User: The target is a DUF167 domain-containing protein from the Patescibacteria group, possibly just one domain of it.

Target sequence: MYLKILVTPHAKKETLKEIGNNRLQISVKERAERNMANSRVRELVSEHLKVPLTGVRIISGHQNPSKMISVADKYLG

My starting minibinder, 86 residues long: QLSLEEILRRFDASKSEDVRWLARNVRRYLAANGGGGPPPPDEGNPEPPTIADLLNAANIIAPDAPEELREAMAQLRRHLERLKRQ

Predicted starting complex, target first:
Amino acid sequence: MYLKILVTPHAKKETLKEIGNNRLQISVKERAERNMANSRVRELVSEHLKVPLTGVRIISGHQNPSKMISVADKYLG
Amino acid sequence: QLSLEEILRRFDASKSEDVRWLARNVRRYLAANGGGGPPPPDEGNPEPPTIADLLNAANIIAPDAPEELREAMAQLRRHLERLKRQ
């Protein structure tokens, strides 16, 4: 399963909102640089979908606020 | 109407990372299903996508895709629907 994620890094509050059509808006406190925001985005998606972190991968947009994420189907209920 | 191969060539040339990713993964599907030779490497997804995965990805990407690729994206969806019925 693929999701489109729009990420706001360096936010005052962490948020995750489903906006339909397999799209999420996510705010994280971490800055955008390196893997800090990306790691937290993966954790929030993992927690939201109740899937292991290893089942959540960023597949496009590693350096872009707009990202595609893969969630392994075998962990989806 | 564009052939699937011509659509994929146009997507390969796109500045959009998502559009290029989609082309690579349509090719991965085709290779896994007897159509296209060895798939390109893709560290982000070790298993080749299904047709349902590709349709889902195309629907996610299409609203944000470059305007000049709007028709090619619509034609890609039609090709994928045909492949789904095979």
């Amino acid at each position: 399963m693929y999701l489109k994620i729009l990420v706001t890094p360096h936010a005052k509050k962490e948020t995750l909102k489903e906006i339909g059509n397999n799209r999420l808006q996510i705010s994280v406190k971490e800055r955008a640089e390196r893997n800090m925001a990306n790691s937290r985005v993966r954790e929030l998606v993992s927690e939201h979908l109740k899937v292991p972190l290893t089942g959540v991968r960023i597949i496009s947009g590693h350096q872009n606020p707009s990202k595609m994420i893969s969630v392994a189907d075998k962990y989806l209920g | 109407q564009l052939s699937l191969e011509e659509i994929l060539r146009r997507f390969d040339a796109s500045k959009s990372e998502d559009v290029r990713w989609l082309a690579r993964n349509v090719r991965r599907y085709l290779a896994a299903n007897g159509g296209g030779g060895p798939p390109p490497p893709d560290e982000g997804n070790p298993e080749p996508p299904t047709i349902a995965d590709l349709l889902n990805a195309a629907n996610i990407i299409a609203p944000d895709a470059p305007e000049e690729l709007r028709e090619a994206m619509a034609q890609l969806r039609r090709h994928l629907e045909r492949l789904k019925r095979q």

What is the site like?

Expert: It is mostly beta strands and neighbouring loops. The target offers aromatic Y2, hydrophobic I59 and M68, polar S60 and H62, basic K4, R23 and R57, and acidic D73. Every structure and binding outcome here is computed, with nothing measured.

User: Is the E43P mutant an improvement over the starting design?

Expert: No, it is predicted to be on par. Proline removes a charge and stiffens a binder loop, but neither design has a reliable placement on the target. The start remains the baseline.

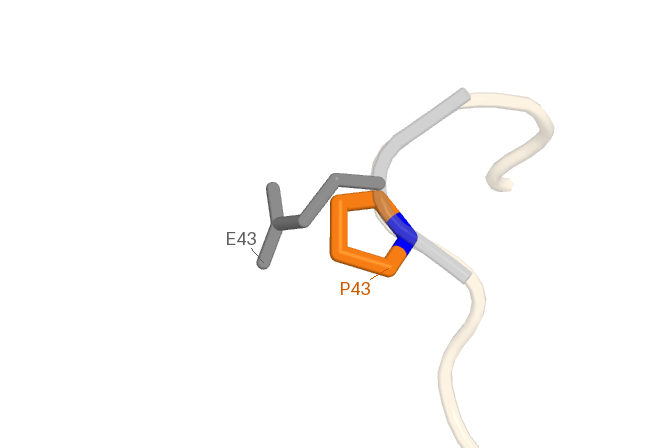
E43P is shown with the old side chain gray and the new one orange; target residues, blue in close-ups, are too distant to appear. Here and below, any dashes link polar atoms that lie close in one sampled model; the text follows the consensus of the predictions, so the two can differ.

User: Which direction does binding move with I60F?

Expert: Downward, in the prediction. A larger aromatic ring replaces a branched aliphatic side chain in binder helix 3. With neither version docking convincingly, contacts cannot explain the drop.

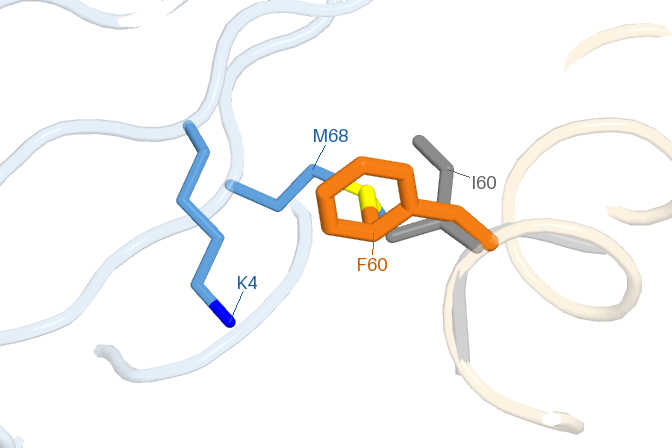
I60F is shown with target K4 and M68, the old binder overlaid on the new pose.

User: Is binding preserved with D18N, G44W and N45V?

Expert: No, predicted binding is reduced. Binder helix 2 loses a charge at 18, while the loop trades flexible glycine and polar asparagine for hydrophobic residues. The placement stays uncertain, and no single edit can take the blame.

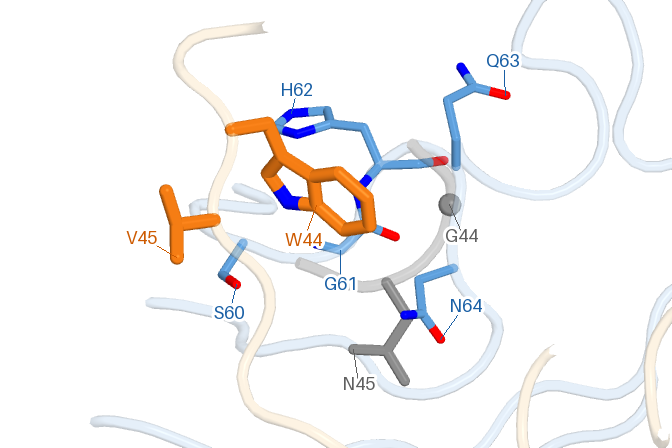
G44W and N45V are overlaid near target S60, G61 and H62.

User: What verdict would you give D64W?

Expert: Unfavourable; computed binding goes down. A small carboxylate in helix 3 becomes a bulky indole. Either size or lost charge could matter, but there is no dependable pose to check.

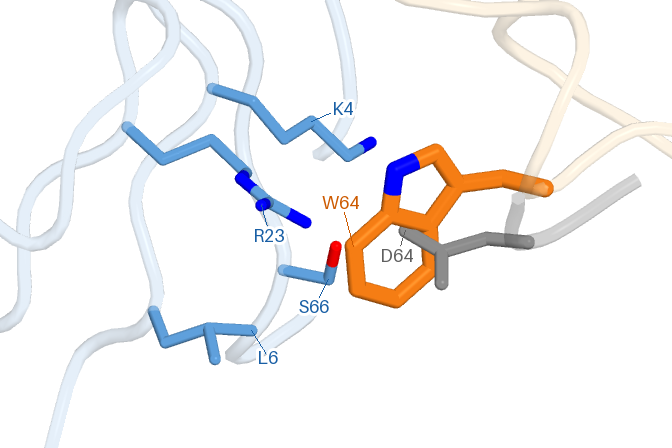
D64W appears with target K4, L6, R23 and S66.

User: Does D64Q confer improved recognition of the target?

Expert: No, modelled recognition worsens, again without a settled pose. Glutamine is polar and much smaller than tryptophan, so both results suggest that aspartate's short, charged side chain is useful here.

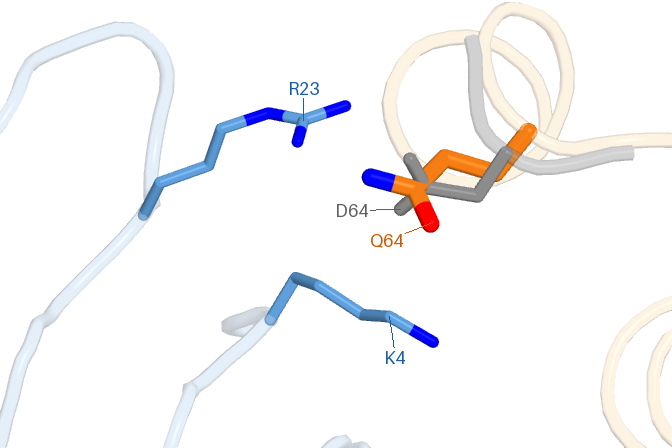
D64Q appears with target K4 and R23.

User: Is the mutant with E43K, D53H and P63I an improvement over the baseline?

Expert: No, it is expected to bind about equally, although contacts now emerge where none were clear. In binder helix 3, H53 lies against target Y2 and D73 and hydrogen-bonds to the latter, while I63 rests on target R23. The binder's loop residue K43 finds no lasting partner. These edits are not kept.

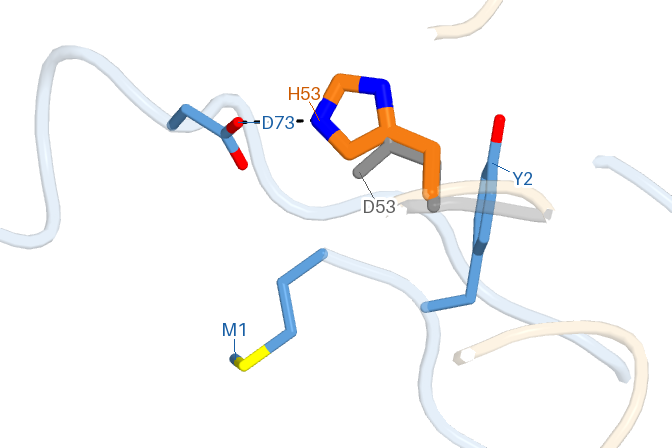
D53H is shown with target M1, Y2 and D73.

User: Which way does binding move with D18A, P49D and D64Y?

Expert: Downward, as modelled. Helices 2 and 3 each lose an aspartate, and the loop gains one in place of a rigid proline. This fits the earlier losses at 64, though combined edits and unresolved docking leave the cause open.

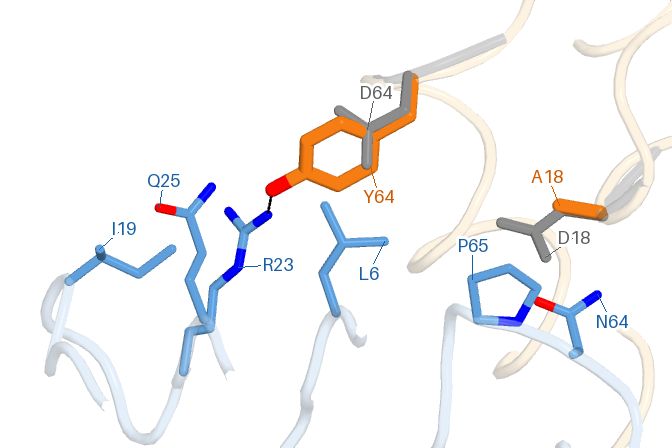
D18A and D64Y are overlaid near target L6, R23 and N64.

User: Does binding hold up with P46I, I61K and D64E?

Expert: No, it is predicted to fall. The loop loses a proline, and helix 3 swaps a hydrophobic residue for lysine. Glutamate keeps the charge at 64 but reaches farther. Without a trustworthy pose, any of these could be responsible.

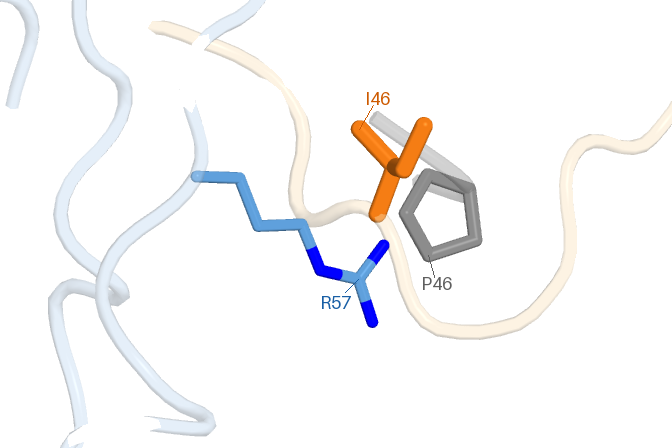
P46I is shown with target R57.

User: What is your verdict on D18N, E43R and P63I?

Expert: Unfavourable; predicted binding goes down, and the docking remains unclear. A basic residue at 43 and P63I both appeared in a neutral mutant, which casts suspicion on losing the helix 2 aspartate without isolating it.

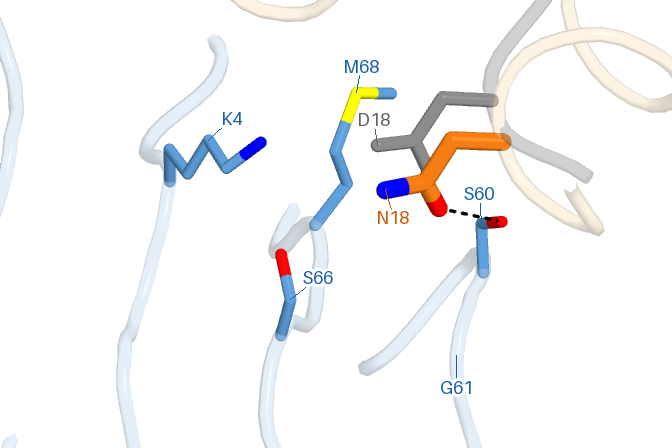
D18N appears with target K4, S60 and M68.

User: Do P49M, D53T and N56V improve recognition?

Expert: No, computed recognition worsens. The loop gains methionine, and helix 3 gains two beta-branched residues, which generally suit helices poorly. No reliable contacts are available to explain the result, and the baseline is still the start.

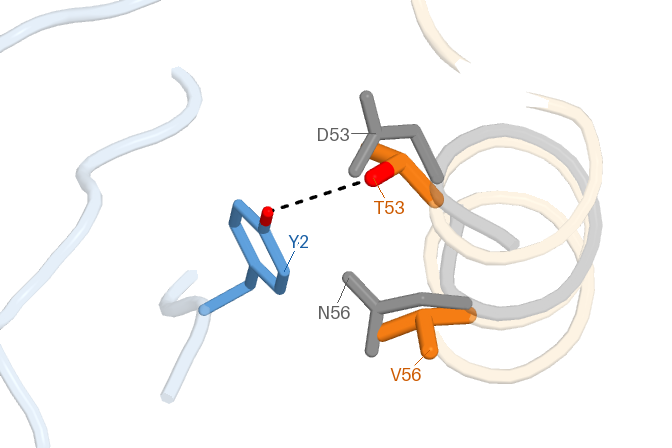
D53T and N56V are overlaid near target Y2.

User: Is N56Q an improvement over the baseline?

Expert: Yes, a predicted improvement. The previously unsettled binder takes a defined position, with its helix 3 residue Q56 lying against target Y2 and hydrogen-bonding to that residue's backbone. One extra methylene plausibly lets the amide reach the strand. This mutant becomes the baseline.

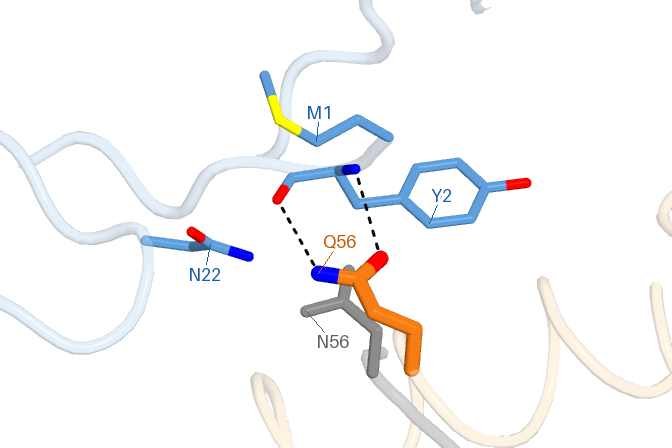
N56Q is shown with target M1, Y2 and N22.

User: Which direction does binding take with D53F, A57V and I60L?

Expert: Sharply downward, in the prediction. In the baseline, all three helix 3 residues touch target Y2, and binder I60 also meets target K4 and N22 and makes a backbone hydrogen bond to target R23. The mutant loses its defined placement. Enlarging two side chains and reshaping the third may spoil a close fit around the tyrosine.

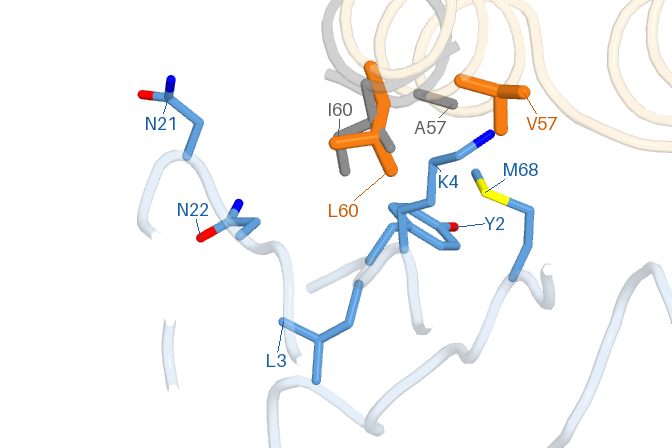
I60L and A57V appear with target Y2, K4, N22 and M68.

User: Is binding preserved in the I61T mutant?

Expert: No, modelled binding is reduced. Binder I61, in helix 3, sits against target M68, and with threonine the docking becomes uncertain. A smaller, polar side chain probably makes a poorer partner for hydrophobic methionine.

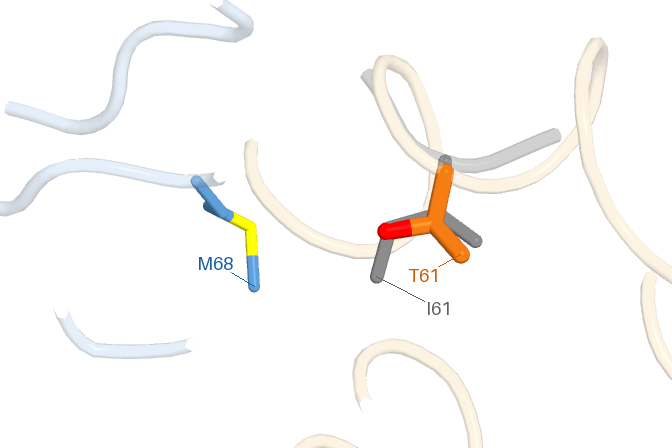
I61T is shown with target M68.

User: How would you judge E17Q, A57L and P63E?

Expert: Unfavourably; expected binding goes down. In the baseline, binder E17 in helix 2 only grazes target S60 and G61, and binder P63 grazes target R23, whereas binder A57 nestles against target Y2. The mutant has no clear pose. Crowding by leucine would fit the earlier loss involving A57V, though neither edit appears alone.

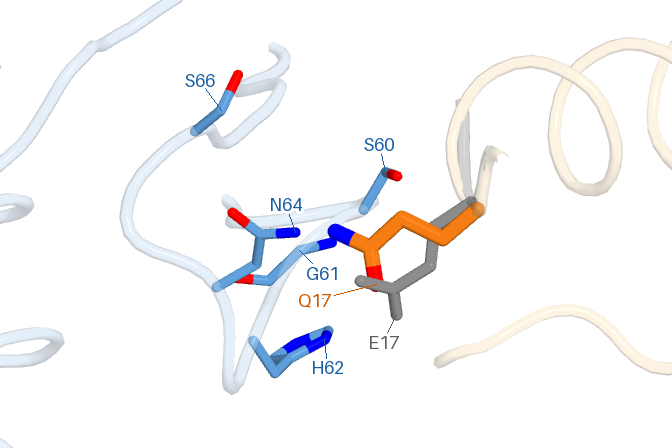
E17Q is laid onto the earlier pose near target S60, G61 and H62.

User: Do E17D, D53K and P63E confer better recognition?

Expert: Yes, predicted recognition improves. Binder D53 sits near the like charge of target D73; K53 makes a salt bridge there instead and still touches target Y2. Binder E63 turns proline's glancing contact with target R23 into packing and a salt bridge, and binder D17 gains a backbone hydrogen bond to target S60.

Binder W21 loses contact with target M68, and binder Q56 loses its hydrogen bond. Better charge matching plausibly outweighs these costs, though the credit cannot be divided. All three edits join the baseline.

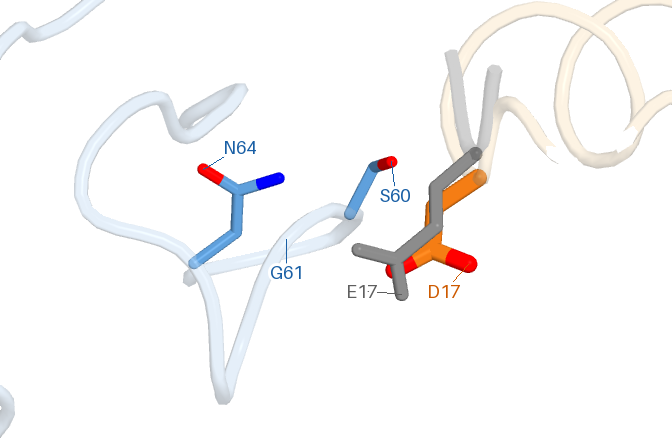
E17D appears with target S60, G61 and N64.

User: Does the mutant with G44D, N45H and A58V improve on that baseline?

Expert: Yes, computed binding improves. In the binder loop, G44 has no consistent partner and N45 only brushes target R57. Their replacements both lie against target I59, with D44 hydrogen-bonding to target H62 and H45 touching and hydrogen-bonding to target Y2. Binder P46 now rests on target R57, and binder Q56 regains its bond to the target's Y2 backbone.

Position 58 in helix 3 makes no sustained contact either way. The loop's new polar pairings are the likelier explanation, but valine could help indirectly. All three edits are carried forward.

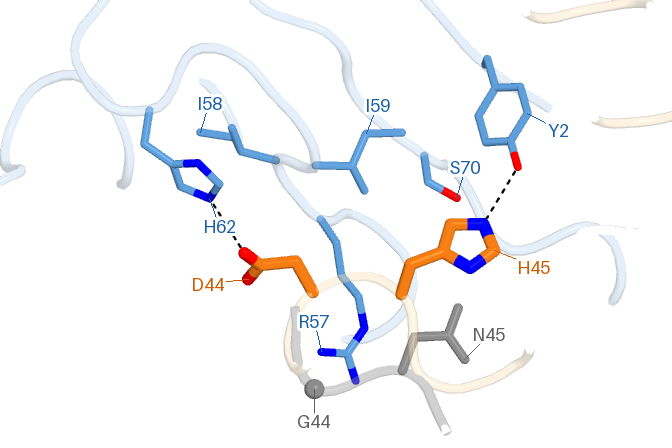
G44D and N45H are overlaid near target Y2, R57, I59 and H62.

User: Where does binding go with R24L, Q56V and E63Q?

Expert: Downward, by prediction. Binder V56 lacks the amide that bonds to the backbone of target Y2 and hardly reaches that residue. Binder Q63 still lies against target R23, but a hydrogen bond replaces the salt bridge. In helix 2, R24L gives up a faint contact with target I59, and binder E43 also loses its backbone hydrogen bond to target R57. These losses probably add up, and the baseline stands.

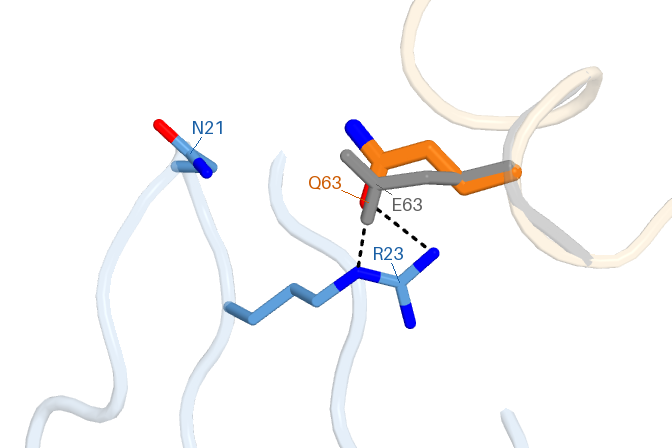
E63Q is shown with target N21 and R23.

User: Which design is best overall, and what does this target want from a binder?

Expert: The best carries E17D, G44D, N45H, D53K, N56Q, A58V and P63E. It is predicted to bind far better than the start, with a confidently modelled interface.

Its sequence: QLSLEEILRRFDASKSDDVRWLARNVRRYLAANGGGGPPPPDEDHPEPPTIAKLLQAVNIIAEDAPEELREAMAQLRRHLERLKRQ

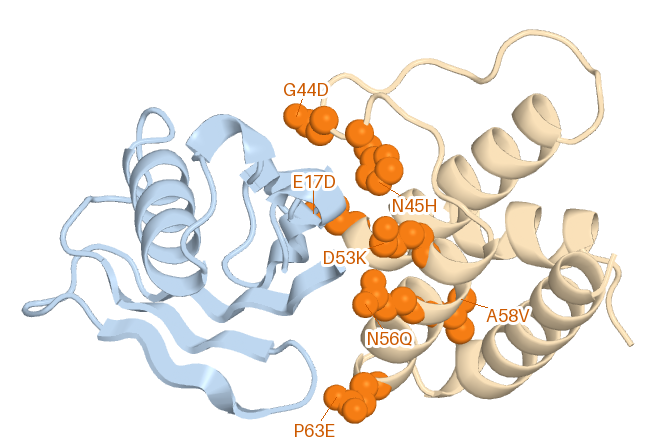
The final complex shows the target in pale blue and the binder in pale orange, with side chains changed from the start as orange spheres.

The predictions favour surrounding target Y2 with binder W21, H45, K53, Q56, A57 and I60. Glutamine at 56, reaching the target backbone, is the only edit shown to help by itself. Isoleucine is favoured at binder 60, and at 61 against target M68, while 57 is probably best kept small.

They also favour matched charges: binder K53 with target D73, binder E63 and D64 with target R23, and binder D18 with target K4. Helix 2 adds hydrogen bonds from D17 and D18 to target S60. In the binder loop, hydrogen-bonding side chains at 44 and 45 engage target H62 and Y2 while covering target I59, and binder E43 and P46 meet target R57.

The predictions argue against phenylalanine at binder 60, a polar residue at 61, and replacing aspartate at 64. With less certainty, because those edits come in groups, they also discourage bulk at 57, valine at 56, and removing the negative charge at 18 or 63.